The binder, an antibody Fv, covered a patch of strands and adjoining loops on a bacterial YdhG-like domain-containing protein. This surface was rich in lysine and arginine, with tyrosines, aliphatic side chains and a few acidic residues among them.

Target: MAENKTKATDASIDAYIASRANAQQAADCLVLMTLLEKLTQHAPKMWGPSIVGFDSYRYTYDSGRSGEAPLAGFAIRGRELVVYLSCEDNDEPLFAKLGKHKMSKSCLYFKQLADLDLSVLEQLIVNSIQSVKRRYG

Starting design: VH: EVQLVQSGAEVKKPGASVKVSCKASGYTLDDDDMHWVRQAPGQGLEWIGGIDPDYDETFYRRKFQGRVTMTADTSTSTVYMELSSLRSEDTAVYYCAREGSTTYVAAYWGQGTLVTVSS VL: DVQVTQSPSSLSASVGDRVTITCRSSESGDEIFLENYLSWYLHKPGKAPQLLIYEVDTRASGVPDRFSGSGSGTDFTLTISSLQPEDFATYYCQQLYDDFRTFGQGTKVEIK

The two are predicted to dock like this:
Amino acid sequence: MAENKTKATDASIDAYIASRANAQQAADCLVLMTLLEKLTQHAPKMWGPSIVGFDSYRYTYDSGRSGEAPLAGFAIRGRELVVYLSCEDNDEPLFAKLGKHKMSKSCLYFKQLADLDLSVLEQLIVNSIQSVKRRYG
Amino acid sequence: EVQLVQSGAEVKKPGASVKVSCKASGYTLDDDDMHWVRQAPGQGLEWIGGIDPDYDETFYRRKFQGRVTMTADTSTSTVYMELSSLRSEDTAVYYCAREGSTTYVAAYWGQGTLVTVSS
Amino acid sequence: DVQVTQSPSSLSASVGDRVTITCRSSESGDEIFLENYLSWYLHKPGKAPQLLIYEVDTRASGVPDRFSGSGSGTDFTLTISSLQPEDFATYYCQQLYDDFRTFGQGTKVEIK
């Protein structure tokens, strides 16, 4: 059985950022780490090879299998940054005000934080954290 | 309606360069990435690279690094792909393609431009 | 570099048949966050490629319900539930990984 790649590890976040981010992305990652640590009240950890995660929760697949995931997190994906969101239908007005982004399922992609309204991003992350907590406790 | 219209067929000799244009209408060019894909005779589709006109940023398949240059002219809503040091194996139909506004996949395609490289 | 392998290279089928094409990628996205950038394209001679499926299982606008995608990890499938005469074409999967796109080698579907 193939192992789930998304696990909390002791790998260095500084090394991850240094290996993947350009200077602008590195600065944005520091802002995201400060923001997500504030909103989750947990220090970051690496999850799998490429996700910086904050806190954790336990989920169950439709099959009945279970695992752990970060409550909030971000990643560097080539030329983009990704923030992971558990979205609700009533979040649509916020996405309209957010700034330049693309959304694919639970992945919010953007080139740089300067393209976004940071207060709108913060509200989306708060909503995501609340949604996950309502669902998984 | 999004439309991508490419320049006409080209015949080139080995060692020359070719520059193919792709003009967009129905949207602003600087919103989404534009990609170039080719198909040589009897072969499959091959991704060459792309350009993000909003950030003037290019990204190329390693095979083409050093021979391909992609540029954008947002004032005319046109992107260009220039391939240099042409070889006979560069004979192909070249397509431009645009990502959808909410996705990273090529939703809109140009009609293709045949480039023939013959001695 | 990401490697993408399709199977079979070609097949022949009759109108009404169920057709299955597989795609294997050397890299995968994270299943928890649904980071699966595997897409399927249809290509007919003399025409531009056409997007069929993106993000593993989402049909593009205007694509008939007989086309469906599935899969996870590194293994993916395109299914045509009831083959129609207009479905003869070459089908390609494409993987996106860190900005780079890799097409499979293609599967030619011929109608008997």
């Amino acid at each position: 059985m193939a192992e789930n790649k998304t696990k909390a590890t002791d790998a260095s976040i500084d090394a991850y950022i240094a290996s993947r981010a350009n200077a602008q992305q590195a600065a944005d990652c520091l802002v995201l780490m400060t923001l997500l640590e504030k909103l989750t009240q947990h220090a970051p950890k690496m999850w799998g090879p490429s996700i910086v995660g904050f806190d954790s929760y336990r989920y169950t697949y439709d099959s009945g299998r279970s695992g752990e995931a970060p409550l909030a997190g971000f990643a560097i994906r080539g030329r983009e940054l990704v923030v992971y969101l558990s979205c609700e239908d009533n979040d649509e007005p916020l996405f309209a005000k957010l700034g330049k982004h693309k959304m694919s399922k639970s992945c919010l992609y953007f080139k740089q934080l300067a393209d976004l309204d940071l207060s709108v991003l913060e509200q989306l992350i708060v909503n995501s954290i609340q949604s996950v907590k309502r669902r998984y406790g | 309606e999004v439309q991508l219209v490419q320049s006409g067929a080209e015949v080139k000799k080995p060692g020359a360069s070719v520059k193919v244009s792709c003009k967009a209408s129905g949207y602003t060019l600087d919103d989404d990435d534009m990609h170039w894909v080719r198909q040589a005779p009897g072969q499959g589709l091959e991704w060459i690279g792309g350009i993000d006109p909003d950030y003037d940023e290019t990204f190329y398949r390693r095979k083409f690094q050093g021979r391909v240059t992609m540029t954008a002219d947002t004032s005319t809503s046109t992107v260009y792909m220039e391939l240099s040091s042409l070889r006979s194996e560069d004979t192909a139909v070249y397509y431009c393609a645009r990502e959808g506004s909410t996705t990273y996949v090529a939703a809109y395609w140009g009609q293709g431009t045949l480039v023939t490289v013959s001695s | 570099d990401v490697q993408v392998t399709q199977s079979p290279s070609s097949l022949s089928a009759s109108v009404g048949d169920r057709v299955t094409i597989t795609c294997r990628s050397s890299e995968s996205g994270d299943e928890i966050f649904l980071e699966n950038y595997l897409s399927w394209y249809l290509h007919k001679p003399g025409k531009a490629p056409q997007l069929l499926i993106y993000e593993v299982d989402t049909r593009a606008s205007g694509v008939p319900d007989r086309f469906s995608g599935s899969g996870s990890g590194t293994d993916f499938t395109l299914t045509i539930s009831s083959l129609q005469p207009e479905d003869f074409a070459t089908y390609y999967c494409q993987q996106l990984y860190d900005d780079f796109r890799t097409f499979g080698q293609g599967t030619k579907v011929e109608i008997k």

All structures and binding effects here were computed predictions, not measurements. Binder residues are marked heavy or light, and numbering runs sequentially along each chain. Each variant was built on the reference, the best design up to that point.

## Heavy Y104S

With heavy Y104S, the predicted grip on the target neither tightened nor loosened, and the starting design remained the reference. In CDR-H3, heavy Tyr104 had rested against target Glu80, Lys102 and Tyr109, whereas serine only grazed Lys102. The ring's packing apparently contributed little.

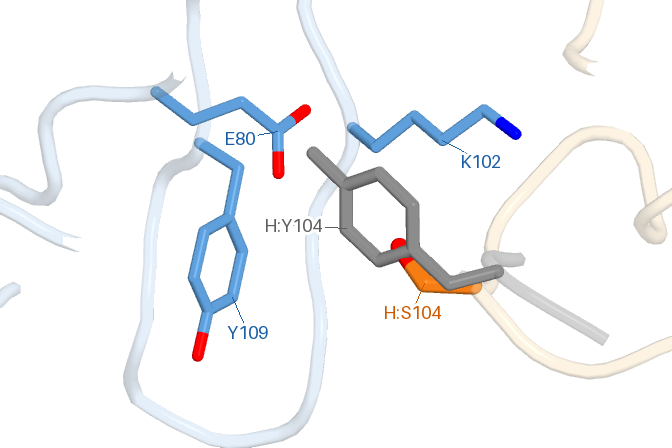
Heavy Y104S is shown with the old side chain in gray, the new one in orange, and target Glu80, Lys102 and Tyr109 in blue. Dashes in these pictures mark polar contacts in a single prediction; the text counts only contacts that most of the models share.

## Heavy S101D/light E35F

The binder with heavy S101D/light E35F matched the reference in predicted affinity and was set aside. Heavy position 101 hardly reached target Lys102 with either residue. In CDR-L1, light Glu35 had formed a salt bridge with target Arg77 and hydrogen bonds with Tyr84 and Tyr109. Phenylalanine lost these but added contact with target Ile51, Ala75 and Val82, so nonpolar packing may have compensated.

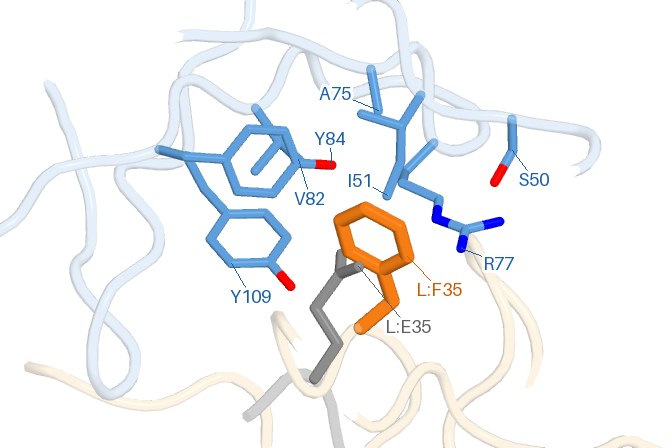
Light E35F is shown among target Ile51, Ala75, Arg77, Val82, Tyr84 and Tyr109.

## Heavy D52N

Heavy D52N yielded a binder predicted to hold the target just as firmly as the reference, which stayed in place. The neutral amide gave up the salt bridges from this CDR-H2 position to target Arg79 and Lys111. Heavy Glu57 also paired with both, which may have made the aspartate dispensable.

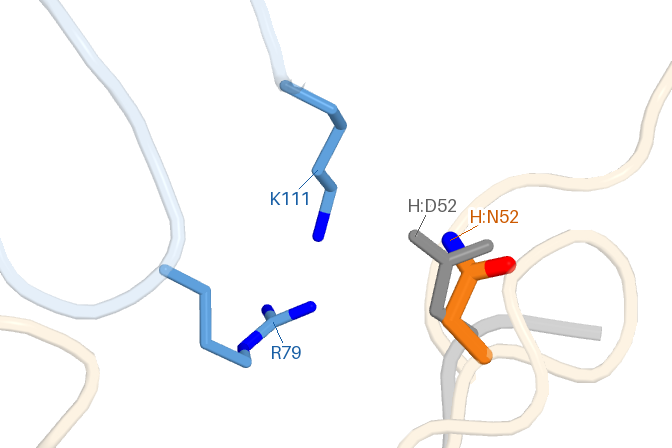
Heavy D52N is shown beside target Arg79 and Lys111.

## Heavy D52G/light Y37W

Heavy D52G/light Y37W was expected to leave affinity intact and was not kept. Glycine removed the salt bridges of heavy Asp52, and nearby heavy Asp54 and Tyr55 lost contacts too. In CDR-L1, tryptophan preserved the tyrosine's packing and hydrogen bonding with target Tyr109 and also reached Ser104. The mutations may have offset each other, or both may have mattered little.

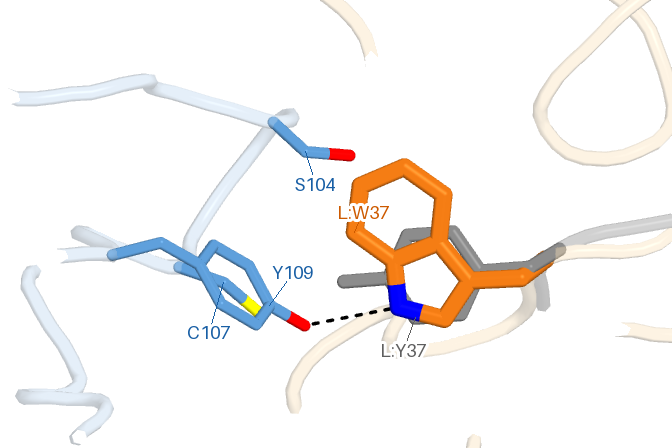
Light Y37W is shown with target Ser104, Cys107 and Tyr109.

## Heavy Y104R

Heavy Y104R, set against the reference, came out better in predicted binding and became the new reference. Arginine lay against target Glu80, Lys102 and Tyr109 as tyrosine had, and added a salt bridge to Glu80. Heavy Tyr55 also gained a hydrogen bond to target Gln112. Since removing the ring had made little difference, the new charge pair was the likeliest explanation.

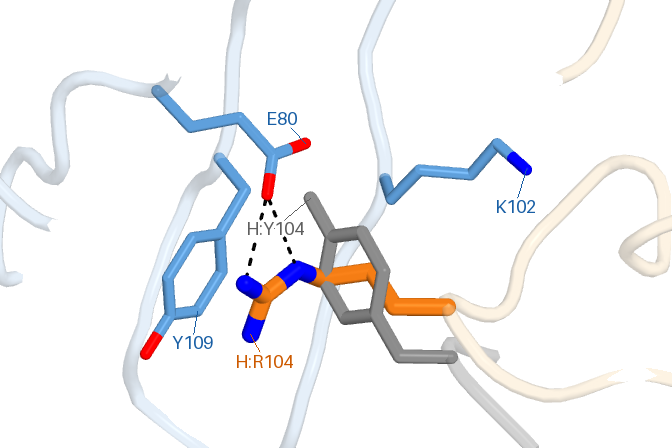
Heavy Y104R is shown with target Glu80, Lys102 and Tyr109.

## Light E31Q

Light E31Q moved predicted binding essentially nowhere and was dropped. Light Glu31 in CDR-L1 had touched target Asn4 and Lys5, hydrogen bonding to the latter's backbone. Glutamine only brushed the target, suggesting that this hold on the N-terminal segment was worth little.

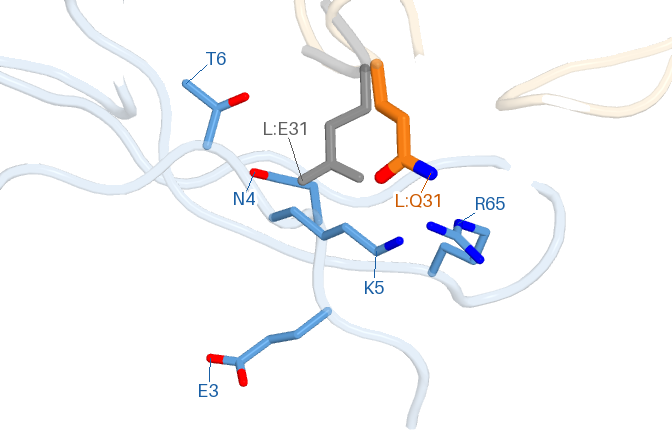
Light E31Q is shown near target Asn4, Lys5 and Arg65.

## Heavy Y55R/light L34N

The modelled grip of the heavy Y55R/light L34N variant tightened, and both mutations were carried forward. Heavy Tyr55 in CDR-H2 had hydrogen bonded to target Gln112 and Asp115. Arginine instead settled against target Lys111, as did heavy Asp52. Light position 34 stayed at the fringe of target Lys105. The contacts offered no clear explanation, and this comparison could not separate the mutations.

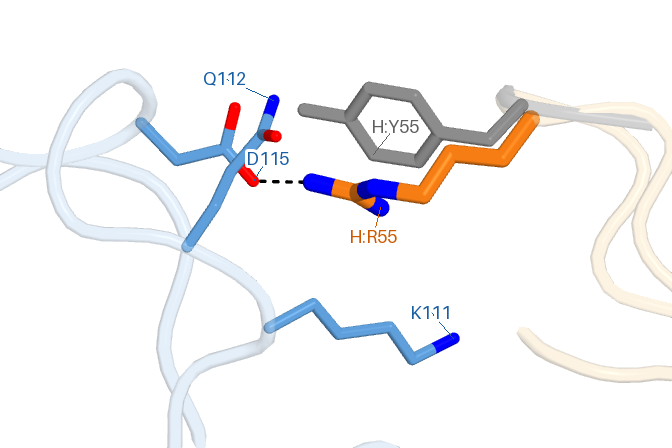
Heavy Y55R is shown with target Lys111, Gln112 and Asp115.

## Heavy R104D/light E31V

The binder with heavy R104D/light E31V underperformed the reference in predicted affinity and was discarded. Aspartate paired with target Lys102, but replaced the salt bridge to Glu80 with a close approach of two negative charges. Light position 31 had no stable contact before or after, so the heavy mutation was the more plausible cause, though it was not isolated.

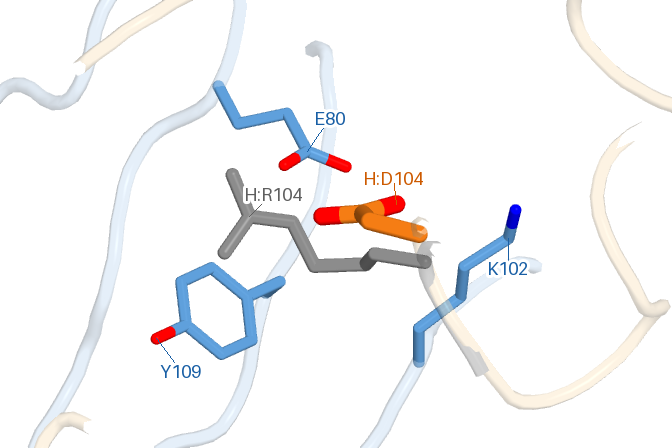
Heavy R104D is shown with target Glu80, Lys102 and Tyr109.

## Heavy R55Y

Heavy R55Y produced a binder computed to grip less firmly than the reference, so arginine stayed. Tyrosine kept the contact with target Lys111, leaned on Gln112 and hydrogen bonded to Asp115, none of which explained the decline. Because light Asn34 remained, however, this reversion showed that the predictions favored heavy Arg55 in its own right.

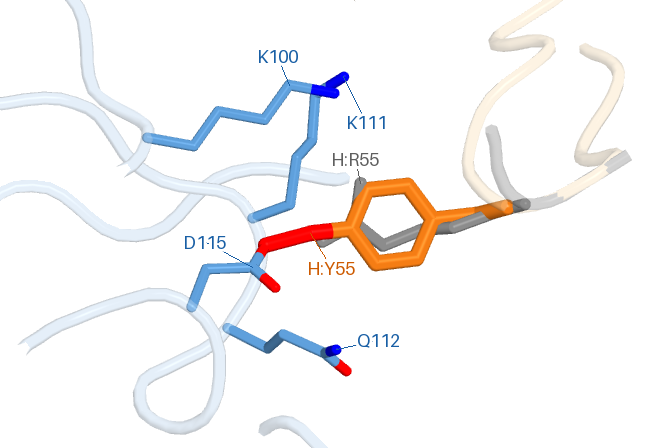
Heavy R55Y is shown among target Lys100, Lys111, Gln112 and Asp115.

## Light Y37Q

Light Y37Q was expected to raise affinity and joined the reference. Glutamine exchanged the tyrosine's packing and hydrogen bond with target Tyr109 for a hydrogen bond to target Ser104. A slimmer polar side chain bonding to that serine may have suited the site better than a ring. The earlier tryptophan had reached the serine without such a bond.

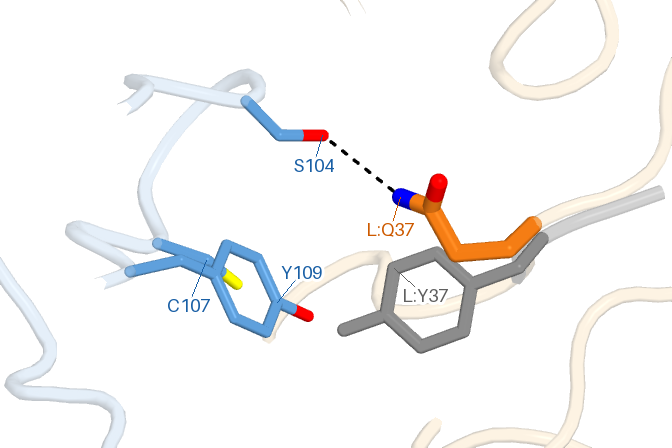
Light Y37Q is shown with target Ser104, Cys107 and Tyr109.

## Heavy D54E

Heavy D54E, compared with the reference, came out equivalent in predicted binding and was not adopted. The longer CDR-H2 side chain lost the salt bridge to target Lys100. Heavy Asp31 took up that lysine instead, which may have covered the loss.

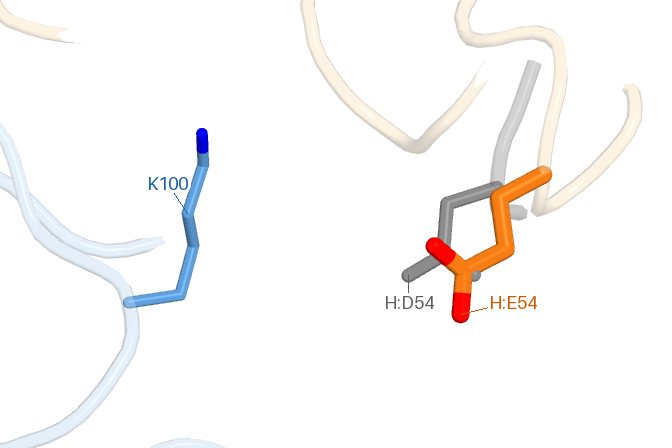
Heavy D54E is shown near target Lys100.

## Heavy D33W/R104W

Heavy D33W/R104W pushed predicted binding sharply downward and was rejected. Heavy Asp33 in CDR-H1 had paired with target Arg79 and Lys111, and heavy Arg104 with target Glu80. Both tryptophans still lay against the target, but neither could form a salt bridge. Losing charge pairs at two sites probably drove the large drop, although each mutation's share was unknown.

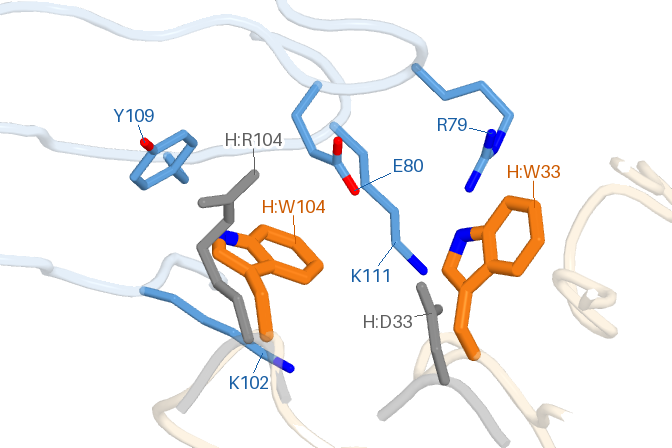
Heavy D33W/R104W is shown with target Arg79, Glu80, Lys102, Tyr109 and Lys111.

## Heavy D54E/T102V

The computed grip of the heavy D54E/T102V variant was neither tighter nor looser, leaving the reference unchanged. Target Lys100 again switched its salt bridge from heavy position 54 to heavy Asp31. In CDR-H3, threonine had skimmed target Met103 and valine skimmed Lys102, so little seemed to depend on either side chain.

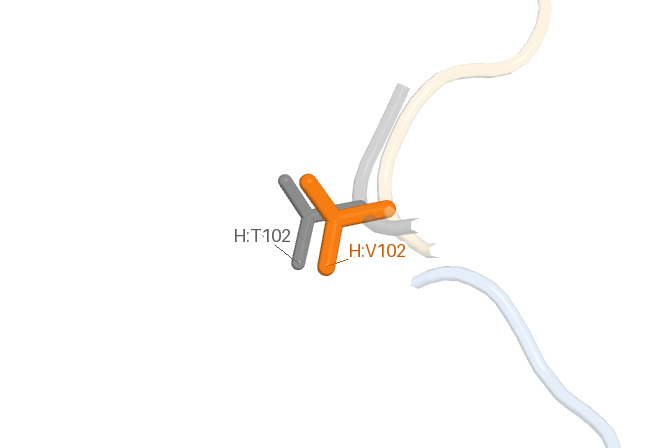
Heavy T102V is shown with no target residue close enough to be drawn.

## Light I32V

The binder with light I32V was predicted to match the reference and was not retained. Isoleucine in CDR-L1 had contacted target Thr6 and Ala69, while valine contacted Asn4 and Thr6. The site apparently tolerated a smaller branched side chain.

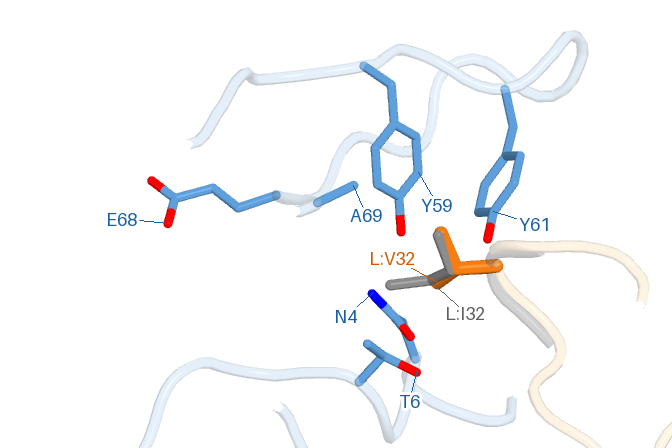
Light I32V is shown near target Asn4, Thr6 and Ala69.

## Heavy R104E

Heavy R104E gave a binder predicted to hold the target less firmly than the reference, so arginine was kept. Glutamate still rested on target Lys102 and Tyr109, but faced Glu80 with a like charge. With that packing preserved and no second mutation, this was the clearest sign that charge mattered here.

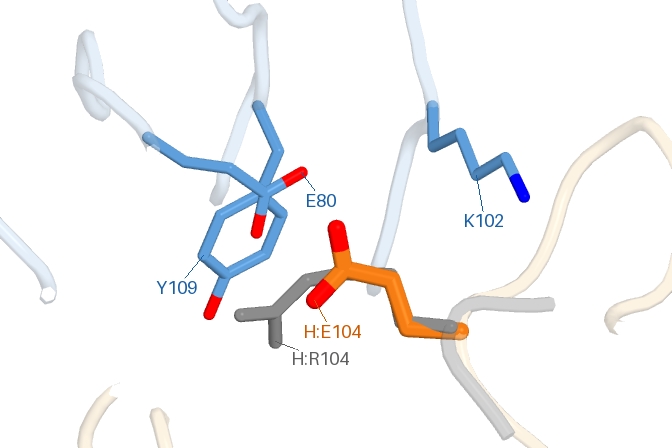
Heavy R104E is shown with target Glu80, Lys102 and Tyr109.

## Heavy F59Q

Heavy F59Q was expected to leave affinity about the same and was not carried forward. Glutamine lay along target Arg79 as the CDR-H2 phenylalanine had, suggesting that a ring was not required. Heavy Glu57 meanwhile traded its salt bridge with Arg79 for hydrogen bonds to that residue and target Asn22.

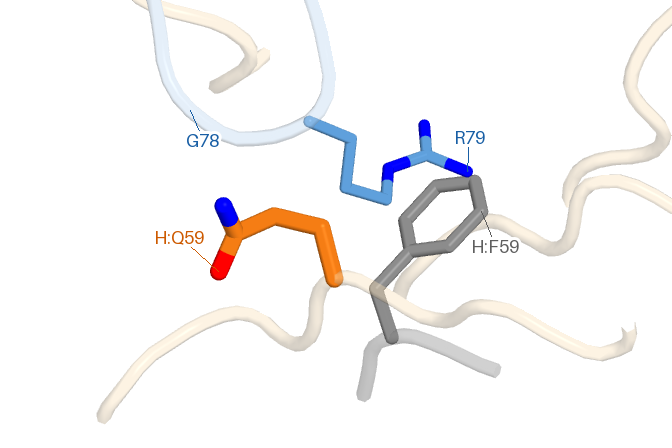
Heavy F59Q is shown beside target Gly78 and Arg79.

## The resulting design

The best design overall carried heavy Y55R/Y104R and light L34N/Y37Q, and was predicted to bind far better than the start.

Final design: VH: EVQLVQSGAEVKKPGASVKVSCKASGYTLDDDDMHWVRQAPGQGLEWIGGIDPDRDETFYRRKFQGRVTMTADTSTSTVYMELSSLRSEDTAVYYCAREGSTTRVAAYWGQGTLVTVSS VL: DVQVTQSPSSLSASVGDRVTITCRSSESGDEIFNENQLSWYLHKPGKAPQLLIYEVDTRASGVPDRFSGSGSGTDFTLTISSLQPEDFATYYCQQLYDDFRTFGQGTKVEIK

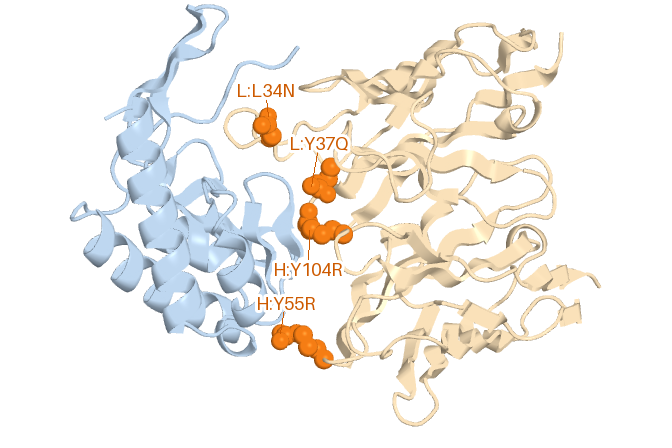
The final complex is shown with the target in pale blue, the binder in pale orange, and side chains that differ from the start as orange spheres.

## What the target wants from a binder

The predictions favored a largely acidic binder against this basic surface. Heavy Asp32 and Glu99 paired with target Lys102, heavy Asp33 with target Arg79 and Lys111, light Asp99 with target Arg79, and light Asp57 with target Lys105. Light Phe33 covered target Ile51, Pro70 and Tyr84. None of these binder positions was varied alone.

Within that setting, the clearest preferences were arginine at heavy 104, opposite target Glu80, and glutamine at light 37, bonding to target Ser104. Arginine was also favored over tyrosine at heavy 55, where in the final model it lay on target Lys111 and hydrogen bonded to Gln24 and Gln112. Light Asn34 had no demonstrated benefit of its own, and heavy 52, 54 and 59 and light 31 and 32 each tolerated a single substitution.

The predictions argued against an acidic residue at heavy 104, despite the neighboring target lysine, and against replacing the charged residues at heavy 33 and 104 together with bulky aromatics. They favored matching each charge to its local partner over simply making the binder more acidic.